User: What is the target, and how does the starting nanobody sit on it?

Expert: The target is a gamma-glutamylcyclotransferase family protein from Oceanospirillales.

Target sequence: MEQLVFVYGSLRQGAHCHERMAGAHFLGFEQTPPIYAFYSLGLYPAAVEGGNQRLLGEIYRVNPLQLELLDQFERYPDLYQRSRIPSRYGHSWIYTMPRPPADGRLLGHGDWLLEI

Starting nanobody: QVQLQESGGGLVQAGGSLRLSCAASGTIFSFDTMGWYRQAPGKERELVASILGEELIIYADSVKGRFTISRDNAKNTVYLQMNSLKPEDTAVYYCAVLSFSRPGGSRVTRYWGQGTQVTVSS

Predicted structure:
């Protein structure tokens, strides 16, 4: 069964890991509800629930194998967790860290491409 | 190639308003991000606002509720309406476009304007 994934960081078009989205079907751009704190870790960001930022990102349709590969890439559940968010394309997975990263720089906005 | 031309800067008293415009030449797609940054003396350039399409908008916390970004895709122009200006808004304001080479591509190019000075006196 295909599902939706919202990507907001290194997997986005224009970011350095985007090739890992090869084969997934891009549906469009979207913003999240304003419930995140958004951190830079230098090479990639981390979203943490509990803030007030909307994240700008991209919605992809993925099959079960692709979702499994994304779970491995994000080191789910050890590094990132995932939850569902609403979108204009349907409910979508988002990967978040459970706690603020120790060395993260808090961003004043929610669009990773504006940082790289 | 994209070239950007800002206008609308100037001197204004605290509490006043200015409207910045930035016209882009060259090919701009609706999926390219247009935006405004600012740089005060001795500080790093910081995001003020960005817009993707006509409705996916981001504001810096310091300007929320006071500034409004908008975009006219027919004119390839982005605007920044700045209300309730404070002396701390004094900076050079730069227009920027983040352009994709194609949808689904991994490469983006960032283009900058020359900047326009905004000075808010108390």
């Amino acid at each position: 069964m295909e599902q939706l994934v919202f990507v907001y960081g290194s997997l986005r078009q224009g970011a350095h890991c985007h090739e890992r989205m090869a084969g997934a079907h891009f549906l469009g751009f979207e913003q999240t509800p304003p419930i995140y704190a958004f951190y830079s870790l230098g090479l990639y960001p981390a979203a943490v629930e509990g803030g007030n930022q909307r994240l700008l990102g991209e919605i992809y349709r993925v099959n079960p194998l692709q979702l499994e590969l994304l779970d491995q890439f994000e080191r789910y559940p050890d590094l990132y967790q995932r939850s569902r968010i609403p979108s204009r394309y349907g409910h979508s997975w988002i990967y978040t860290m459970p706690r603020p990263p120790a060395d993260g720089r808090l961003l004043g906005h929610g669009d990773w491409l504006l940082e790289i | 190639q994209v070239q950007l031309q800002e206008s609308g800067g100037g001197l204004v008293q605290a509490g006043g308003s200015l409207r910045l415009s930035c016209a882009a030449s060259g090919t701009i797609f609706s999926f390219d991000t247009m935006g405004w940054y600012r740089q005060a003396p001795g500080k790093e350039r910081e995001l003020v606002a960005s817009i993707l399409g006509e409705e996916l908008i981001i504001y810096a916390d310091s300007v929320k509720g006071r500034f409004t970004i908008s975009r006219d895709n027919a004119k390839n122009t982005v605007y920044l309406q700045m209300n309730s200006l404070k002396p701390e808004d004094t900076a050079v304001y730069y227009c920027a476009v983040l352009s994709f080479s194609r949808p689904g591509g991994s490469r983006v190019t960032r283009y900058w304007g020359q900047g326009t000075q905004v000075t808010v006196s108390s």

Structures and binding outcomes here are all computed, not measured. Numbering is sequential along each chain, not an antibody scheme.

The binder's Phe31 in CDR1, with Leu52 and Leu56 in CDR2, rests against target Phe29, while its Glu55 forms a salt bridge with target Arg88. CDR3 reaches target Gln13, Gly14, His18 and the stretch from Leu113 to Ile116. Framework Leu47 leans on target His109 and Leu114.

User: In the first trial, which way would L52Q with E55D move binding?

Expert: Sharply upward, by prediction, so this becomes the incumbent. Binder Gln52 still lies against target Phe29, and the shorter Asp55 keeps the salt bridge to target Arg88. Some contacts elsewhere go, but framework Tyr37 and Asp61 gain hydrogen bonds to the backbone of target Leu114 and Gly108. The binder may be seated better, though neither substitution can take sole credit.

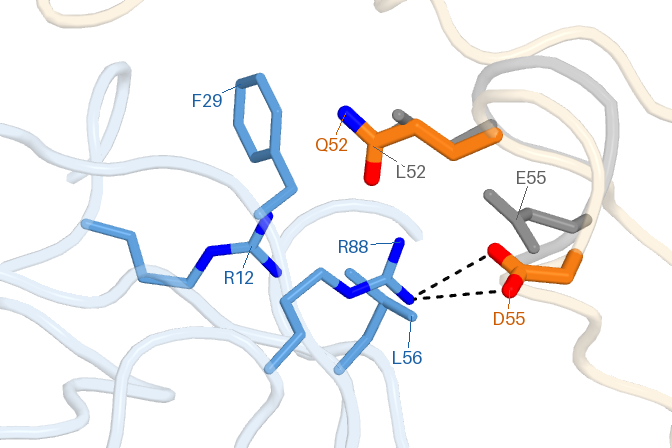
L52Q and E55D near target Phe29 and Arg88, with old side chains gray, new ones orange and target residues blue. Dashes in these pictures mark polar contacts in a single prediction; the discussion ignores those that don't recur across predictions.

User: The I57L plus R110N variant binds about as well as the incumbent. True or false?

Expert: False; it is predicted to bind worse. Binder position 57 keeps its backbone hydrogen bond to target Gln31. In CDR3, however, Asn110 loses arginine's hydrogen bonds to the backbone of target Leu113 and Ile116. Its shorter reach is a plausible cause, though the substitutions are not separated.

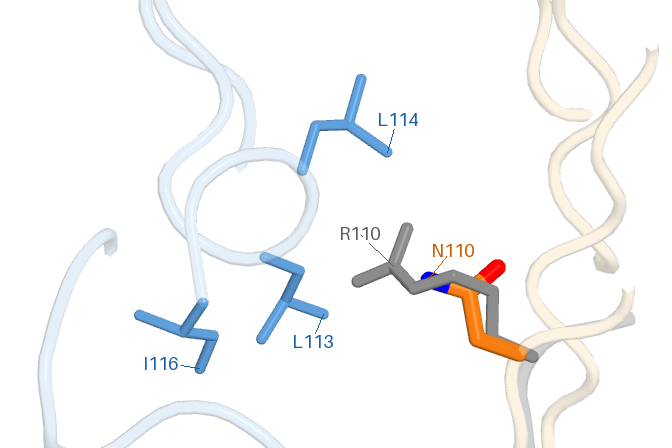
R110N with target Leu113, Leu114 and Ile116.

User: Is G104R a gain or a loss?

Expert: Seemingly a loss in predicted binding. The binder's Gly104 and Gly105 both lose backbone hydrogen bonds to target Gln13, and the arginine finds no lasting partner. Glycine may permit a CDR3 bend that larger residues resist.

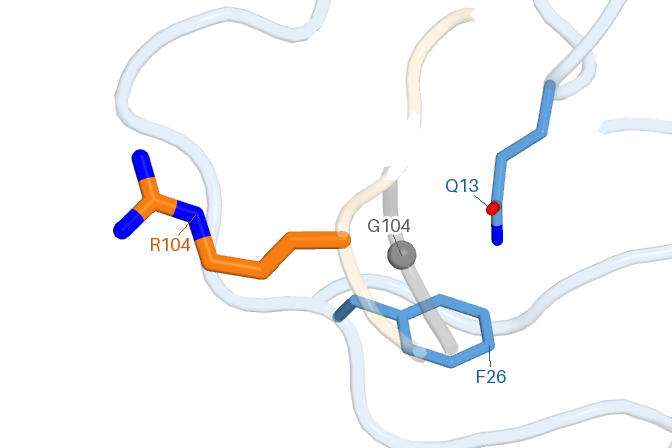
G104R with target Gln13 and Phe26.

User: Would binding be better or worse after L56N and V108H?

Expert: Far worse, the prediction says, with no reliable placement of the binder. Its Leu56 normally lies on target Phe29, Glu30 and Leu56, and its Val108 on target Gln13 and Gly14. Both nonpolar side chains turn polar, so either could be responsible.

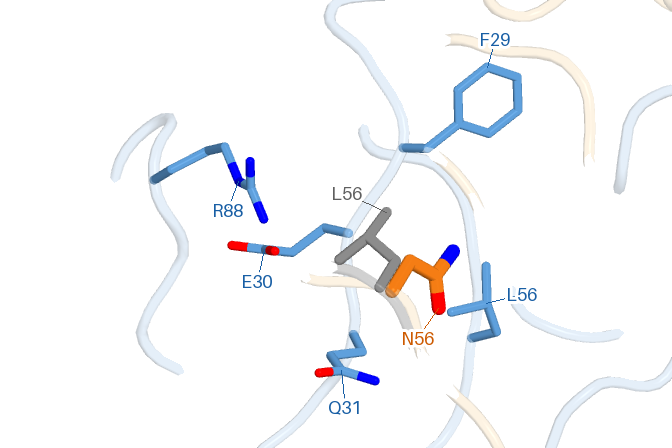
L56N laid onto the earlier design's pose, with target Phe29, Glu30 and Leu56.

User: I need a binder at least as good as the incumbent. Does F100M clear that bar?

Expert: No, it is predicted to fall short. Binder Phe100 in CDR3 spans target Gln13, Phe29 and Leu113, whereas methionine keeps only Gln13. The framework hydrogen bonds from Tyr37 and Asp61 also go. A flexible chain probably cannot replace the ring's broad face.

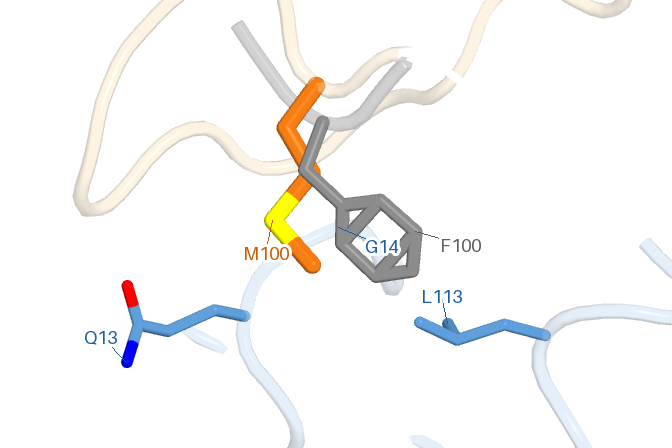
F100M, with the old binder laid onto the new pose, near target Gln13 and Leu113.

User: Where would F100V with R110S move binding?

Expert: Steeply downward in the prediction, which yields no trustworthy complex. The binder gives up both that ring and the arginine that reaches the target backbone. Both replacements are probably too short, but their shares of the loss are unknown.

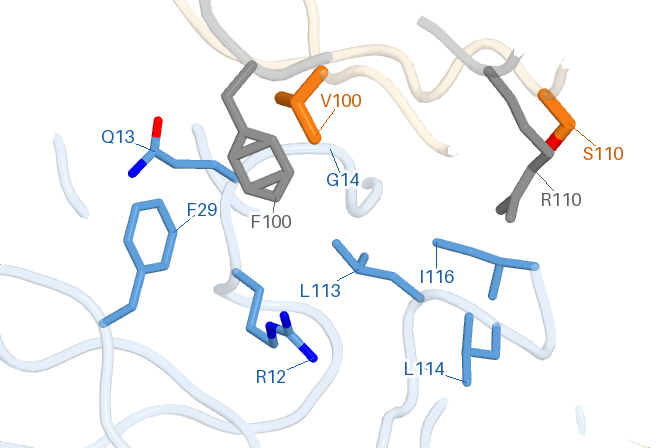
F100V and R110S with target Gln13, Phe29, Leu113 and Ile116.

User: L98F with R110N binds about as well as the incumbent: true or false?

Expert: False; predicted binding is far worse, and the pose is unresolved. Binder Leu98 in CDR3 ordinarily meets target Leu114, where a ring might crowd. R110N again removes the arginine, so this trial cannot isolate position 98.

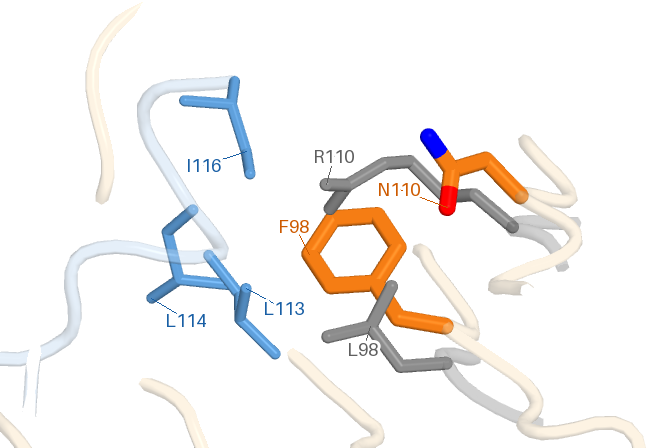
L98F and R110N with target Leu113, Leu114 and Ile116.

User: Do E54P and S99Q make a gain or a loss?

Expert: A predicted gain, and both carry forward. Neither binder position touches the target consistently, before or after. Elsewhere, binder Ser106 gains a backbone hydrogen bond with target Gly14, and binder Arg110 settles against target Ile116. The effect may come through loop shape, with proline stiffening CDR2 or glutamine adjusting CDR3.

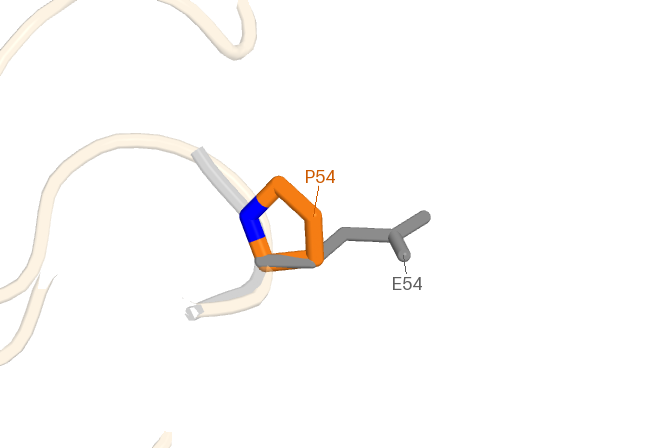
E54P, with no target residue close enough to be drawn.

User: Is binding better or worse after F31Y and L56I?

Expert: Worse, as modelled. Binder Tyr31 still meets target Phe29, and binder Ile56 keeps target Phe29 and Glu30 while adding target Leu56. Yet neighbouring Ile57 loses its backbone hydrogen bond to target Gln31. Isoleucine's branching near the backbone could shift CDR2, though the tyrosine may contribute.

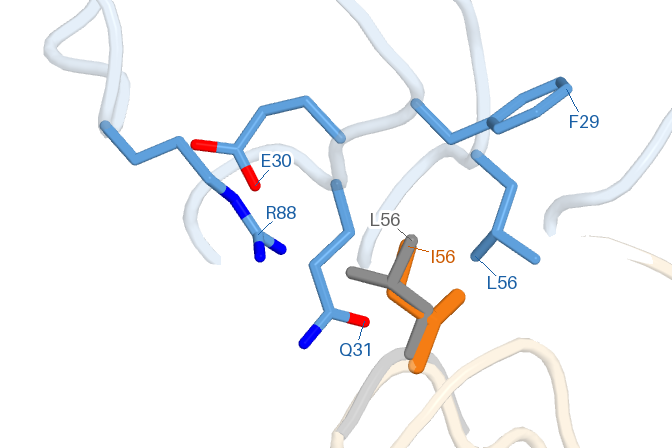
L56I with target Phe29, Glu30, Gln31 and Leu56.

User: Does D55Y with G104L at least match the incumbent?

Expert: No, its predicted binding falls far short. Binder Tyr55 touches and hydrogen-bonds to target Arg88, but the charge pairing is gone. Binder Leu104 trades a backbone hydrogen bond to target Gln13 for packing against Gln13 and Phe26, and nearby CDR3 contacts disappear. The new packing seemingly cannot repay these losses.

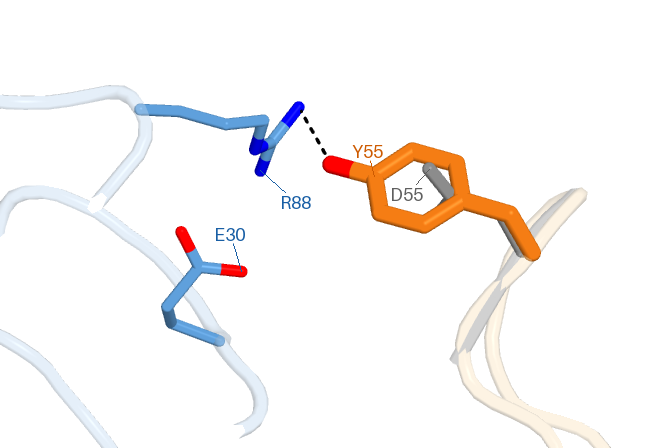
D55Y with target Glu30 and Arg88.

User: In which direction would L56K move binding?

Expert: Far downward, by prediction, leaving no dependable pose. The binder's leucine covers target Phe29 and Glu30. Lysine probably brings a charge into a spot that needs a snug nonpolar group, even with a glutamate nearby.

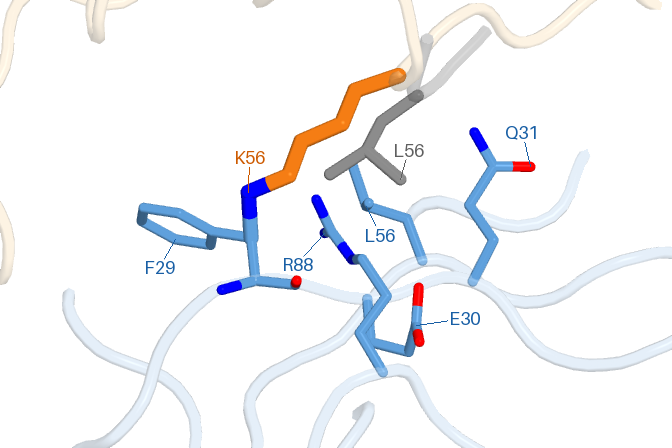
L56K with target Phe29, Glu30 and Leu56.

User: The I58T variant and the incumbent bind about equally. True or false?

Expert: False; the variant is predicted to bind better and becomes the incumbent. In CDR2, Ile58 touches target Leu56 and His109, while Thr58 keeps only His109. A smaller, more polar residue may suit the site, but the contacts do not explain the gain.

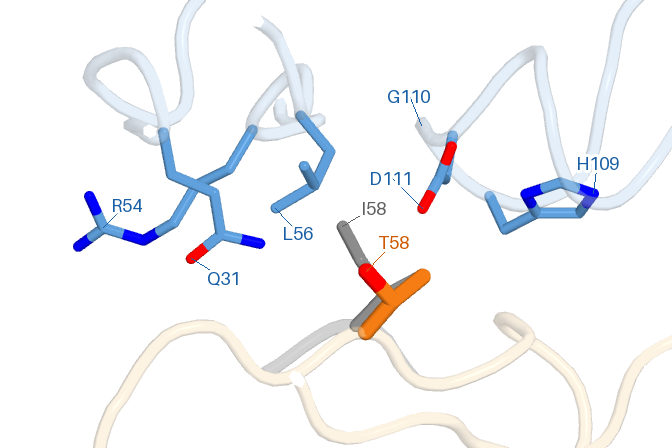
I58T with target Leu56, His109 and Asp111.

User: Is S50R with D55S a gain or a loss?

Expert: A large predicted loss, with no convincing docking. Binder Ser50 in CDR2 only grazes target Leu114, and arginine may be too bulky there. Ser55 also lacks the charge to pair with target Arg88. Either could undo the fit.

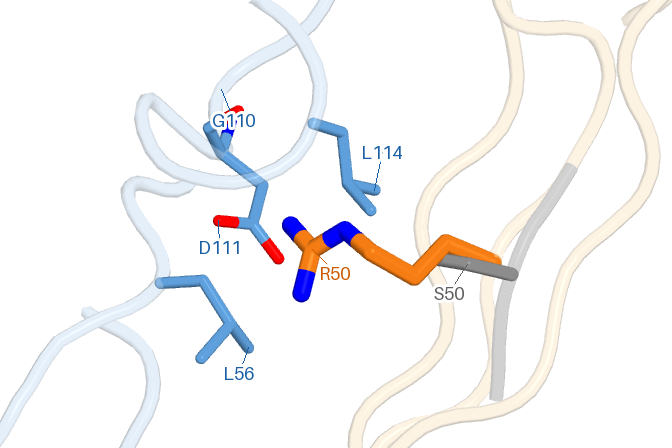
S50R laid onto the earlier design's pose, with target Asp111 and Leu114.

User: After F100P, would the nanobody bind more tightly or more weakly?

Expert: Much more weakly, as computed. Proline holds none of phenylalanine's contacts with target Gln13, Phe29 and Leu113, and binder Tyr37 lets go of target Leu114. As with methionine and valine, the missing aromatic surface is a likely reason, and proline may also distort the loop.

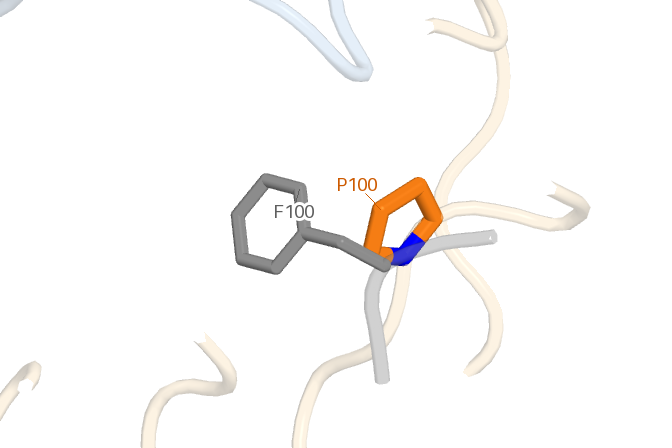
F100P, with the old binder laid onto the new pose and no target residue close enough to be drawn.

User: Does P103L with V108Q hold the incumbent's level?

Expert: No, it is predicted to fall below it. Binder Leu103 only brushes target Phe26, where proline sits firmly. Binder Gln108 keeps target Gly14 and adds a hydrogen bond to the backbone of target Gln13, but the binder's Gly104 and Gly105 lose their bonds to Gln13. CDR3 seems to rearrange unfavorably, despite new bonds.

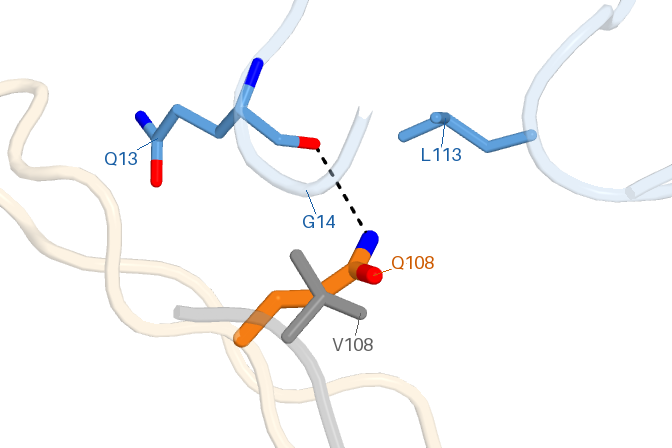
V108Q with target Gln13, Gly14 and Leu113.

User: Which way would S106T with V108L move binding?

Expert: Downward, in the model. Binder Thr106 touches target His18 but loses serine's backbone hydrogen bond with target Gly14. Binder Leu108 keeps Gly14 and swaps target Gln13 for Leu113. The extra bulk at either position may nudge the loop out of place.

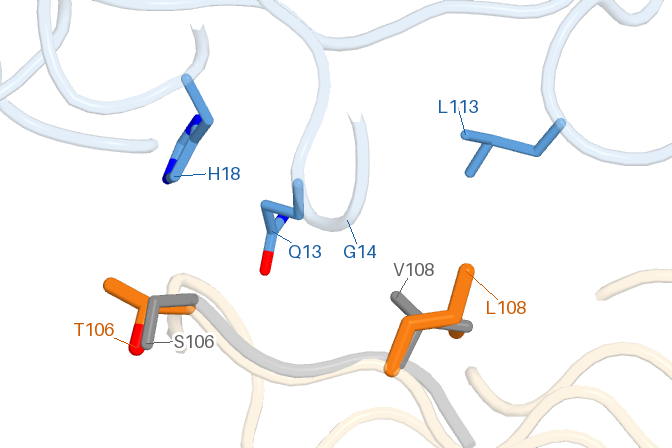
V108L and S106T with target Gln13, Gly14, His18 and Leu113.

User: L56V binds about as well as the incumbent. True or false?

Expert: False; it is predicted to bind far worse. Binder Val56 keeps target Gln31 and Leu56 but loses Phe29 and Glu30, and the salt bridge from binder Asp55 to target Arg88 breaks. Together with the other replacements here, this suggests that leucine's length and shape matter as well as its nonpolar character.

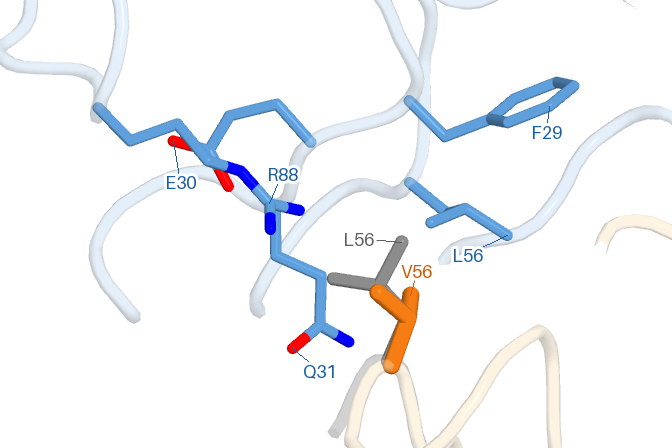
L56V with target Phe29, Glu30, Gln31, Leu56 and Arg88.

User: Which design comes out best overall?

Expert: The one carrying L52Q, E54P, E55D, I58T and S99Q. It is predicted to bind far better than the start, with a confidently modelled interface.

Final nanobody: QVQLQESGGGLVQAGGSLRLSCAASGTIFSFDTMGWYRQAPGKERELVASIQGPDLITYADSVKGRFTISRDNAKNTVYLQMNSLKPEDTAVYYCAVLQFSRPGGSRVTRYWGQGTQVTVSS

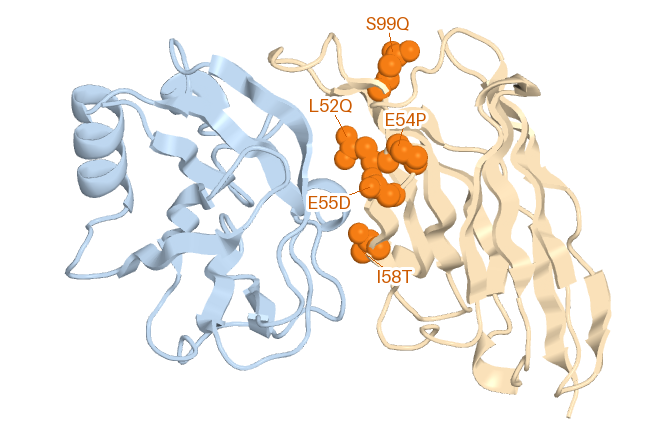
The whole final complex, with the target pale blue, the binder pale orange and side chains that differ from the start as orange spheres.

User: What does this target want from a binder?

Expert: The predictions favor leucine at binder position 56 and phenylalanine at 100, both against target Phe29. Single substitutions support these most directly, along with glycine at 104, whose backbone bonds to target Gln13, and threonine over isoleucine at 58.

Paired substitutions suggest, less firmly, an aspartate at binder position 55 for target Arg88 and a long arginine at 110 for the backbone of target Leu113 and Ile116. They also favor keeping the binder's Pro103, Ser106 and Val108, and the combination of Pro54 with Gln99.

The predictions argue against shortening or charging binder position 56, removing the ring at 100, and adding bulk where CDR3 lies along target Gln13 and Gly14.